The target is the DNA sulfur modification protein DndE, from Pseudomonadota.

Target sequence: MNTTLQTIDSIKLSEKQKQQLVRLKSKTGIENWNVLCRWALCMSLAEDSIPPVEEIPSDSNVEMSWKVFAGEYADVYLAVLREAYQKQSAHLEGVHFGDFLKLHLNRGISFSLSFPSYKCKGL

Starting antibody Fv, numbered sequentially along each chain: VH: QITLKESGPTLVKPTQTLTLTCTFSGFSLPLIAFVVSWIRQPPGKALEWLASILPENIEIYNPSLKSRLTVTKDTSKNQVVLTMTNMDPVDTATYYCARWHYGAFDYWGQGTLVTVSS VL: DIQMTQSPSSLSTSVGDRVTITCRASQDIDDELAWYQQKPGKAPKLLIYDASTLQSGVASRFSGSGSGTDFTFTISSLQPEDVATYFCQQNYDFPLTFGQGTKLEIK

The predicted pose of the binder on its target:
Amino acid sequence: MNTTLQTIDSIKLSEKQKQQLVRLKSKTGIENWNVLCRWALCMSLAEDSIPPVEEIPSDSNVEMSWKVFAGEYADVYLAVLREAYQKQSAHLEGVHFGDFLKLHLNRGISFSLSFPSYKCKGL
Amino acid sequence: QITLKESGPTLVKPTQTLTLTCTFSGFSLPLIAFVVSWIRQPPGKALEWLASILPENIEIYNPSLKSRLTVTKDTSKNQVVLTMTNMDPVDTATYYCARWHYGAFDYWGQGTLVTVSS
Amino acid sequence: DIQMTQSPSSLSTSVGDRVTITCRASQDIDDELAWYQQKPGKAPKLLIYDASTLQSGVASRFSGSGSGTDFTFTISSLQPEDVATYFCQQNYDFPLTFGQGTKLEIK
Repeated sequence: MNTTLQTIDSIKLSEKQKQQLVRLKSKTGIENWNVLCRWALCMSLAEDSIPPVEEIPSDSNVEMSWKVFAGEYADVYLAVLREAYQKQSAHLEGVHFGDFLKLHLNRGISFSLSFPSYKCKGL
Repeated sequence: QITLKESGPTLVKPTQTLTLTCTFSGFSLPLIAFVVSWIRQPPGKALEWLASILPENIEIYNPSLKSRLTVTKDTSKNQVVLTMTNMDPVDTATYYCARWHYGAFDYWGQGTLVTVSS
Repeated sequence: DIQMTQSPSSLSTSVGDRVTITCRASQDIDDELAWYQQKPGKAPKLLIYDASTLQSGVASRFSGSGSGTDFTFTISSLQPEDVATYFCQQNYDFPLTFGQGTKLEIK
């Protein structure tokens, strides 16, 4: 009866991802992990190419529920993710929906590090 | 397909305040996740970055113009608003809004020419 | 602030010719440079980011190279639709700054 719905329970970052986001906090002044992660996710989803399949550890102390991750627009983010997954899944055999999020988040965090430096003074 | 459109007055008198609105449409992602910037181009001159608004409404301004600029984001209306005080004829330019994405400005509005004269 | 200086300011060549435009930054900006095409009365169009990465949907005759302070933009074989002004933009530090542009015309 029950089928696996395309849902996300929680997101736990790798230690590498945490350190990358710490650099992004320093560059942007954005303090909240969920905002940084949503920005990163959007950067990856805006790319036409499909993220490479890879193993991504969950070895940091940064973990958040889907509700915390997605914030006020959680239903919108979930719908966007489901649409992207349906379009890209033919090229991502064996990748479940939760792992799809992780791949995009990982690539998006790497993309976000290209943001220009924000000088301490005057900005 | 993401589109941006600037709207506002095309003629402004010296000392008046300019208010421009950038309206986003056709994108699948919430505006709150975008970095949006205002950039102007005086006729025949180089583009000049004015301001950016980041997630969490963090505002970054060109230091040479900071005292005259305010940028705000209204996610519910899919709008970003620029206010520039004390306009002068040297501020005559085409004003663009643009999205910053991964190392560059990948989507631009059509631009709006603002002429500052008596 | 980082100043971006382009050379030449204008250029007139023939269809099929190789076009080279340079951009020089007043300080090291790594590869944080974008190239744009702008036609009269139109918004800029992104061609290249990170000095050498071609934007999706952009023709392969366009290319970029360089790092540090010296950057080159190349059109391998000029086409009639490439008549425009081309300019660079550094994405290294705020305030973001643009080159003054190179006006490209066909003889």

All structures and binding outcomes here are computed predictions, not laboratory measurements.

What does aspartate do in place of light Leu96, a CDR-L3 residue that rests against target Pro116?

Result: Predicted affinity falls, so the starting design remains the parent sequence, the one on which each mutant is built. Aspartate hardly reaches Pro116. A short, charged side chain is probably a poor partner for the nonpolar proline ring.

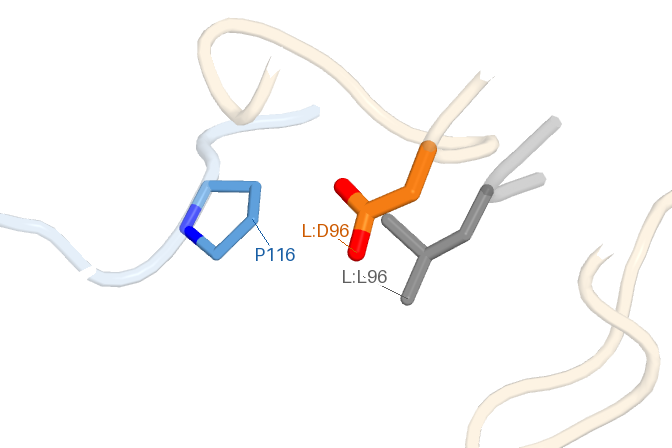
Aspartate in place of light Leu96 beside target Pro116, with the old side chain gray, the new one orange and the target blue. Each close-up shows one of several predicted models, with close polar atoms joined by dashes; only those that persist from model to model count as bonds in the text.

Heavy Glu56, in CDR-H2, hydrogen-bonds to target Asn32 and lies against target Val35. What happens with glycine in its place?

Result: The change is computed to be unfavorable, and glutamate stays. Glycine makes only faint contact with Val35 and loses the hydrogen bond. Removing that polar interaction may explain the cost, as may a more flexible loop.

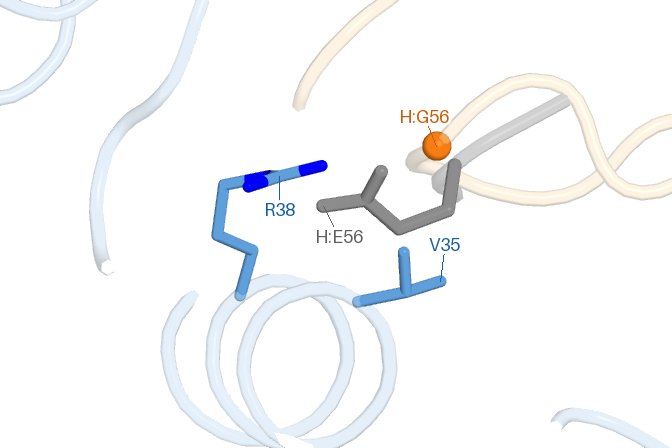
Glycine in place of heavy Glu56 near target Val35 and Arg38, with the old binder laid onto the new pose.

How does phenylalanine fare in place of heavy Leu54, which touches target Thr28 and Phe115 from CDR-H2?

Result: Predicted affinity is far lower, and leucine is retained. The mutant cannot be placed on the target with confidence, so its contacts are unknown. One possibility is that the rigid ring is too bulky for the space leucine fills.

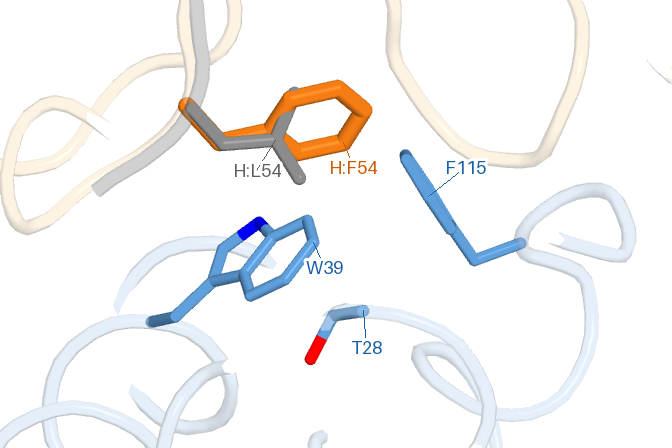
Phenylalanine in place of heavy Leu54, laid onto the earlier pose near target Thr28, Trp39 and Phe115.

In CDR-H3, heavy Tyr102 leans on target Phe111. What follows from putting asparagine in its place?

Result: Predicted affinity is about the same, and the parent sequence stands. Asparagine only grazes target Glu47, Phe111 and Ser114, which suggests that the tyrosine's aromatic contact contributes little.

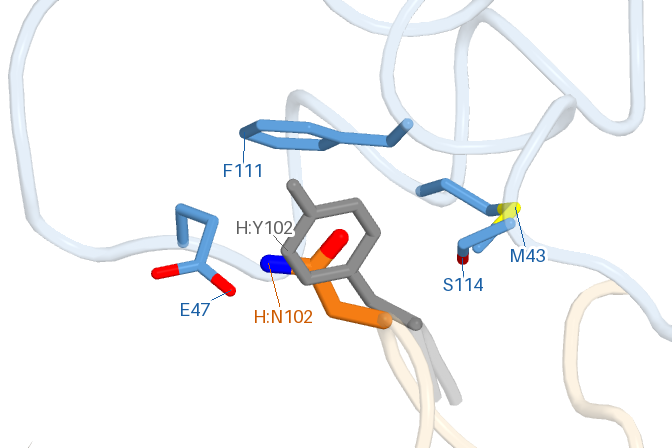
Asparagine in place of heavy Tyr102, with target Met43, Glu47, Phe111 and Ser114.

What about arginine in place of heavy Tyr102, the same neighbor of target Phe111?

Result: Predicted affinity rises, and this mutant becomes the parent sequence. Arginine keeps contact with Phe111 while lying against target Glu47 and forming a salt bridge with it. Elsewhere, heavy Trp100 loses contact with target Met43. The charge pair is the likely source of the gain, since neither tyrosine nor asparagine can supply it.

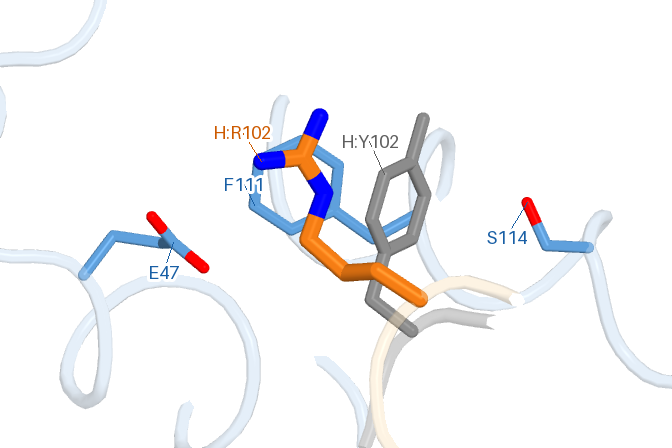
Arginine in place of heavy Tyr102, with target Glu47, Phe111 and Ser114.

Heavy Leu29 and Ala33, both in CDR-H1, each touch target Cys42. What happens with lysine in place of Leu29 and leucine in place of Ala33 together?

Result: The pair is computed to be favorable, and both changes enter the parent sequence. Lysine hydrogen-bonds to the backbone of target Leu45 and meets target Ala46 and Asp48. The new leucine spreads across target Cys42, Leu45, Ala46 and Val80. A positive charge near Asp48 and fuller coverage of a nonpolar patch are both plausible benefits, but neither change can be credited alone.

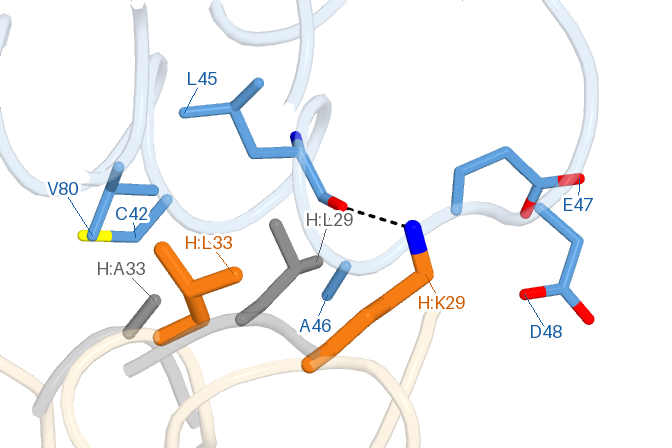
Lysine in place of heavy Leu29 and leucine in place of heavy Ala33 near target Cys42, Leu45, Ala46, Asp48 and Val80, with the old binder laid onto the new pose.

Light Asp93, in CDR-L3, now just brushes target Pro116 and Ser117. What does glycine do in its place?

Result: Predicted affinity holds roughly steady, and the change is not kept. Glycine has the same marginal contacts, so the aspartate side chain appears to add little here.

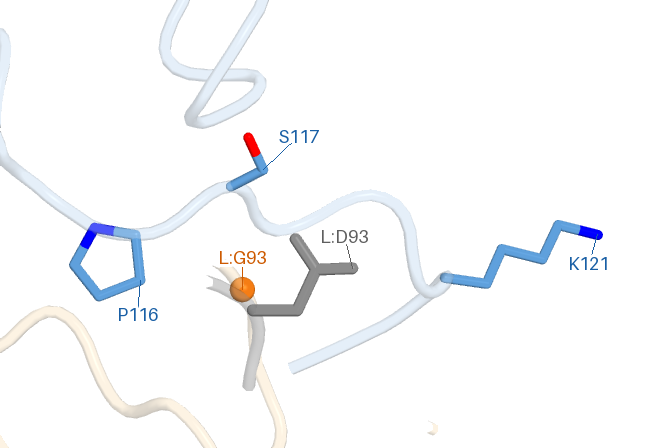
Glycine in place of light Asp93, with target Pro116, Ser117 and Lys121.

In the current parent sequence, heavy Glu56 forms a salt bridge with target Arg38 and a hydrogen bond with target Tyr77. How does phenylalanine fare in its place?

Result: Predicted affinity is lower, so glutamate stays. The ring sits against target Arg38, Tyr73 and Tyr77 but makes neither polar bond, and heavy Lys29 loses contact with target Asp48. Taken with the glycine mutant, this suggests that the position depends on glutamate's polar interactions, which bulk does not replace.

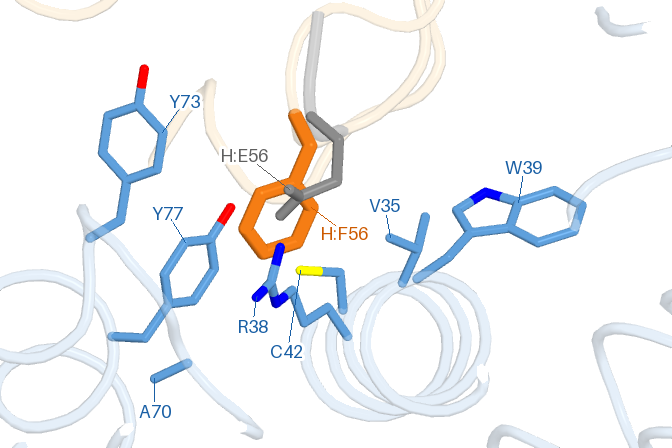
Phenylalanine in place of heavy Glu56, among target residues including Arg38, Tyr73 and Tyr77.

What comes of serine in place of light Asn91, a CDR-L3 residue that hydrogen-bonds to the backbone of target Ser114 and touches target Pro116?

Result: The change is computed to be about neutral and is not carried forward. The shorter serine scarcely reaches either residue, so asparagine's hydrogen bond seems dispensable. Heavy Ile32 also gains a contact with target Tyr73, which might offset a loss.

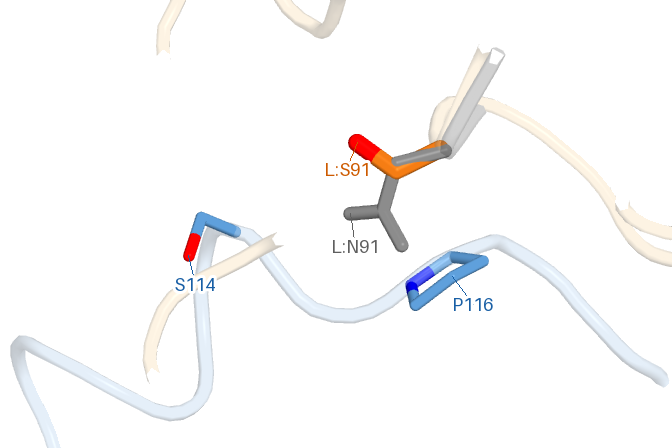
Serine in place of light Asn91, with target Ser114 and Pro116.

What happens with leucine in place of light Asp93, which lies at the fringe of target Pro116 and Ser117?

Result: Predicted affinity hardly moves, and aspartate remains. Leucine does settle against Ser117, but a small polar residue probably offers it little nonpolar surface to bury. Aspartate, glycine and leucine all serve about equally here.

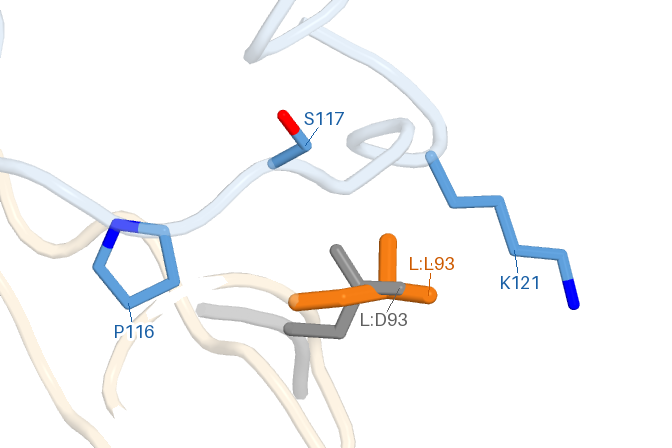
Leucine in place of light Asp93, with target Pro116, Ser117 and Lys121.

Heavy Pro30, in CDR-H1, rests on target Val80. What is the effect of serine in its place?

Result: There is no clear shift in predicted affinity, and the parent sequence keeps proline. Serine makes only glancing contact with Val80, so neither that contact nor proline's rigidity looks essential.

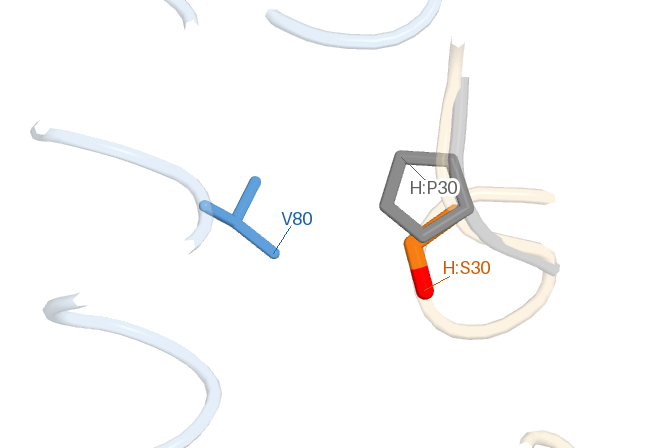
Serine in place of heavy Pro30, beside target Val80.

Light Phe94, in CDR-L3, nestles against target Phe115, Pro116 and Tyr118, and its backbone hydrogen-bonds to that of target Ser117. What does tyrosine do in its place?

Result: Predicted affinity is essentially unchanged, and phenylalanine stays. Tyrosine preserves all of these interactions. The shared ring and backbone probably do the work, with the added hydroxyl simply tolerated.

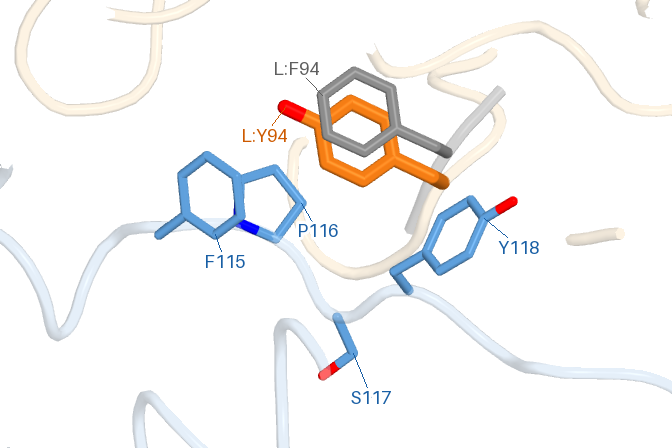
Tyrosine in place of light Phe94, with target Phe115, Pro116, Ser117 and Tyr118.

How does leucine fare in place of heavy Ile32, a CDR-H1 residue in contact with target Val76?

Result: The mutant is about level with the parent sequence in predicted affinity and is set aside. Leucine reaches target Tyr73 and Tyr77 as well as Val76, but heavy Lys29 parts from target Asp48, and heavy Leu33 from target Val80. The gains and losses may cancel.

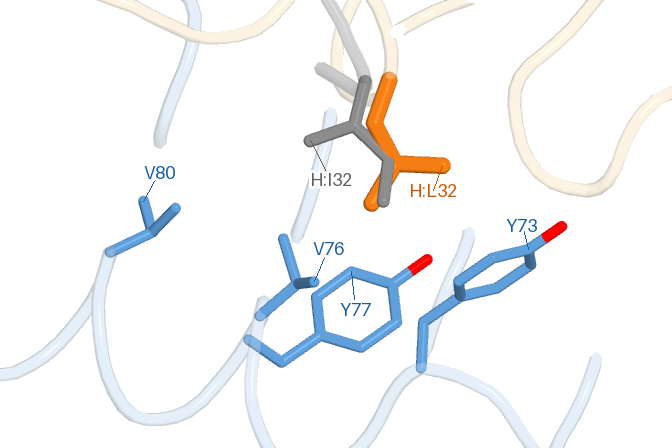
Leucine in place of heavy Ile32, with target Tyr73, Val76, Tyr77 and Val80.

Heavy Leu33 covers target Cys42, Leu45, Ala46 and Val80. What follows from tyrosine in its place?

Result: Predicted affinity falls, and leucine is kept. Tyrosine hydrogen-bonds to target Arg38 and lies against it and target Trp39, Cys42 and Tyr77, leaving Leu45, Ala46 and Val80 behind. The larger ring probably fits leucine's patch poorly, and its new contacts do not appear to compensate.

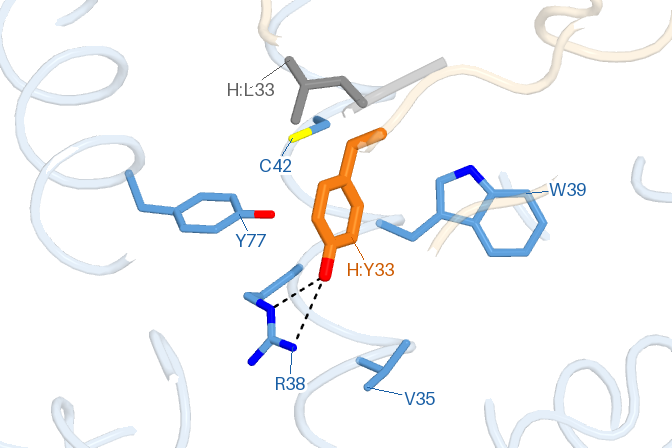
Tyrosine in place of heavy Leu33 near target Arg38, Trp39, Cys42 and Tyr77, with the old binder laid onto the new pose.

What does tyrosine do in place of heavy Trp100, a CDR-H3 residue lying against target Phe115 and Pro116?

Result: Predicted affinity is higher, and the change joins the parent sequence. Tyrosine touches the same two residues, so its own contacts do not explain the gain. Elsewhere, heavy Ile32, Leu54 and Glu56 pick up target Tyr73, Tyr118 and Val35, respectively. Heavy Ile60 loses target Phe115, and light Asn91 loses its hydrogen bond to target Ser114. The smaller ring may let the surrounding interface settle more comfortably.

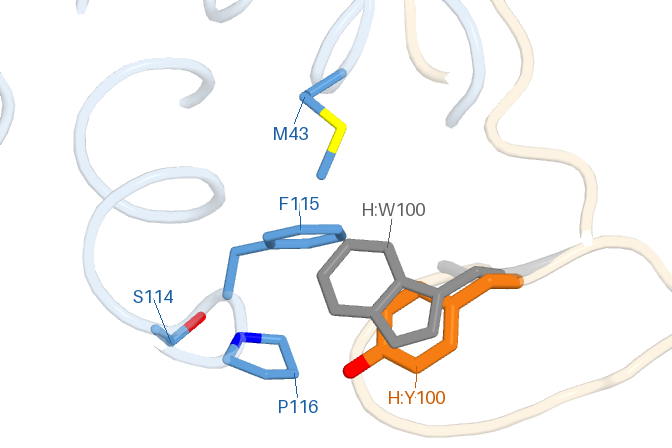
Tyrosine in place of heavy Trp100, with target Met43, Ser114, Phe115 and Pro116.

Which design ranks highest overall?

It carries four heavy-chain changes: lysine in place of Leu29, leucine in place of Ala33, tyrosine in place of Trp100 and arginine in place of Tyr102. Its predicted affinity is far higher than that of the starting design, and its interface is modelled with confidence.

Final sequence: VH: QITLKESGPTLVKPTQTLTLTCTFSGFSKPLILFVVSWIRQPPGKALEWLASILPENIEIYNPSLKSRLTVTKDTSKNQVVLTMTNMDPVDTATYYCARYHRGAFDYWGQGTLVTVSS VL: DIQMTQSPSSLSTSVGDRVTITCRASQDIDDELAWYQQKPGKAPKLLIYDASTLQSGVASRFSGSGSGTDFTFTISSLQPEDVATYFCQQNYDFPLTFGQGTKLEIK

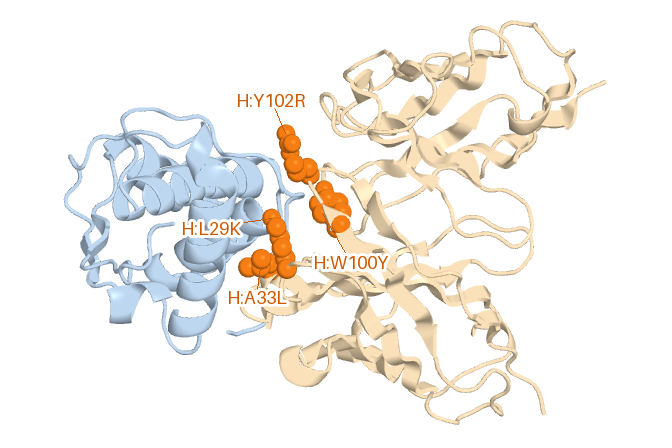
The whole final complex, with the target pale blue, the binder pale orange and the side chains that differ from the start as orange spheres.

What does DndE want from a binder?

The predictions favor complementary charges around well-fitted nonpolar contacts. In the final model, heavy Arg102 pairs with target Glu47, heavy Glu56 with target Arg38, and heavy Lys29 with target Asp48. Heavy Leu33 covers the helical patch at target Cys42, Leu45 and Ala46, though its gain over alanine is seen only together with heavy Lys29. The target loop from Phe115 to Tyr118 is best met by leucines at heavy 54 and light 96, tyrosine rather than tryptophan at heavy 100, and either phenylalanine or tyrosine at light 94.

The predictions disfavor enlarging heavy Leu54 to phenylalanine above all, and also tyrosine at heavy 33, glycine or phenylalanine at heavy 56, and aspartate at light 96. Heavy 30 and 32 and light 91 and 93 tolerate the changes tried, with no clear gain in predicted affinity.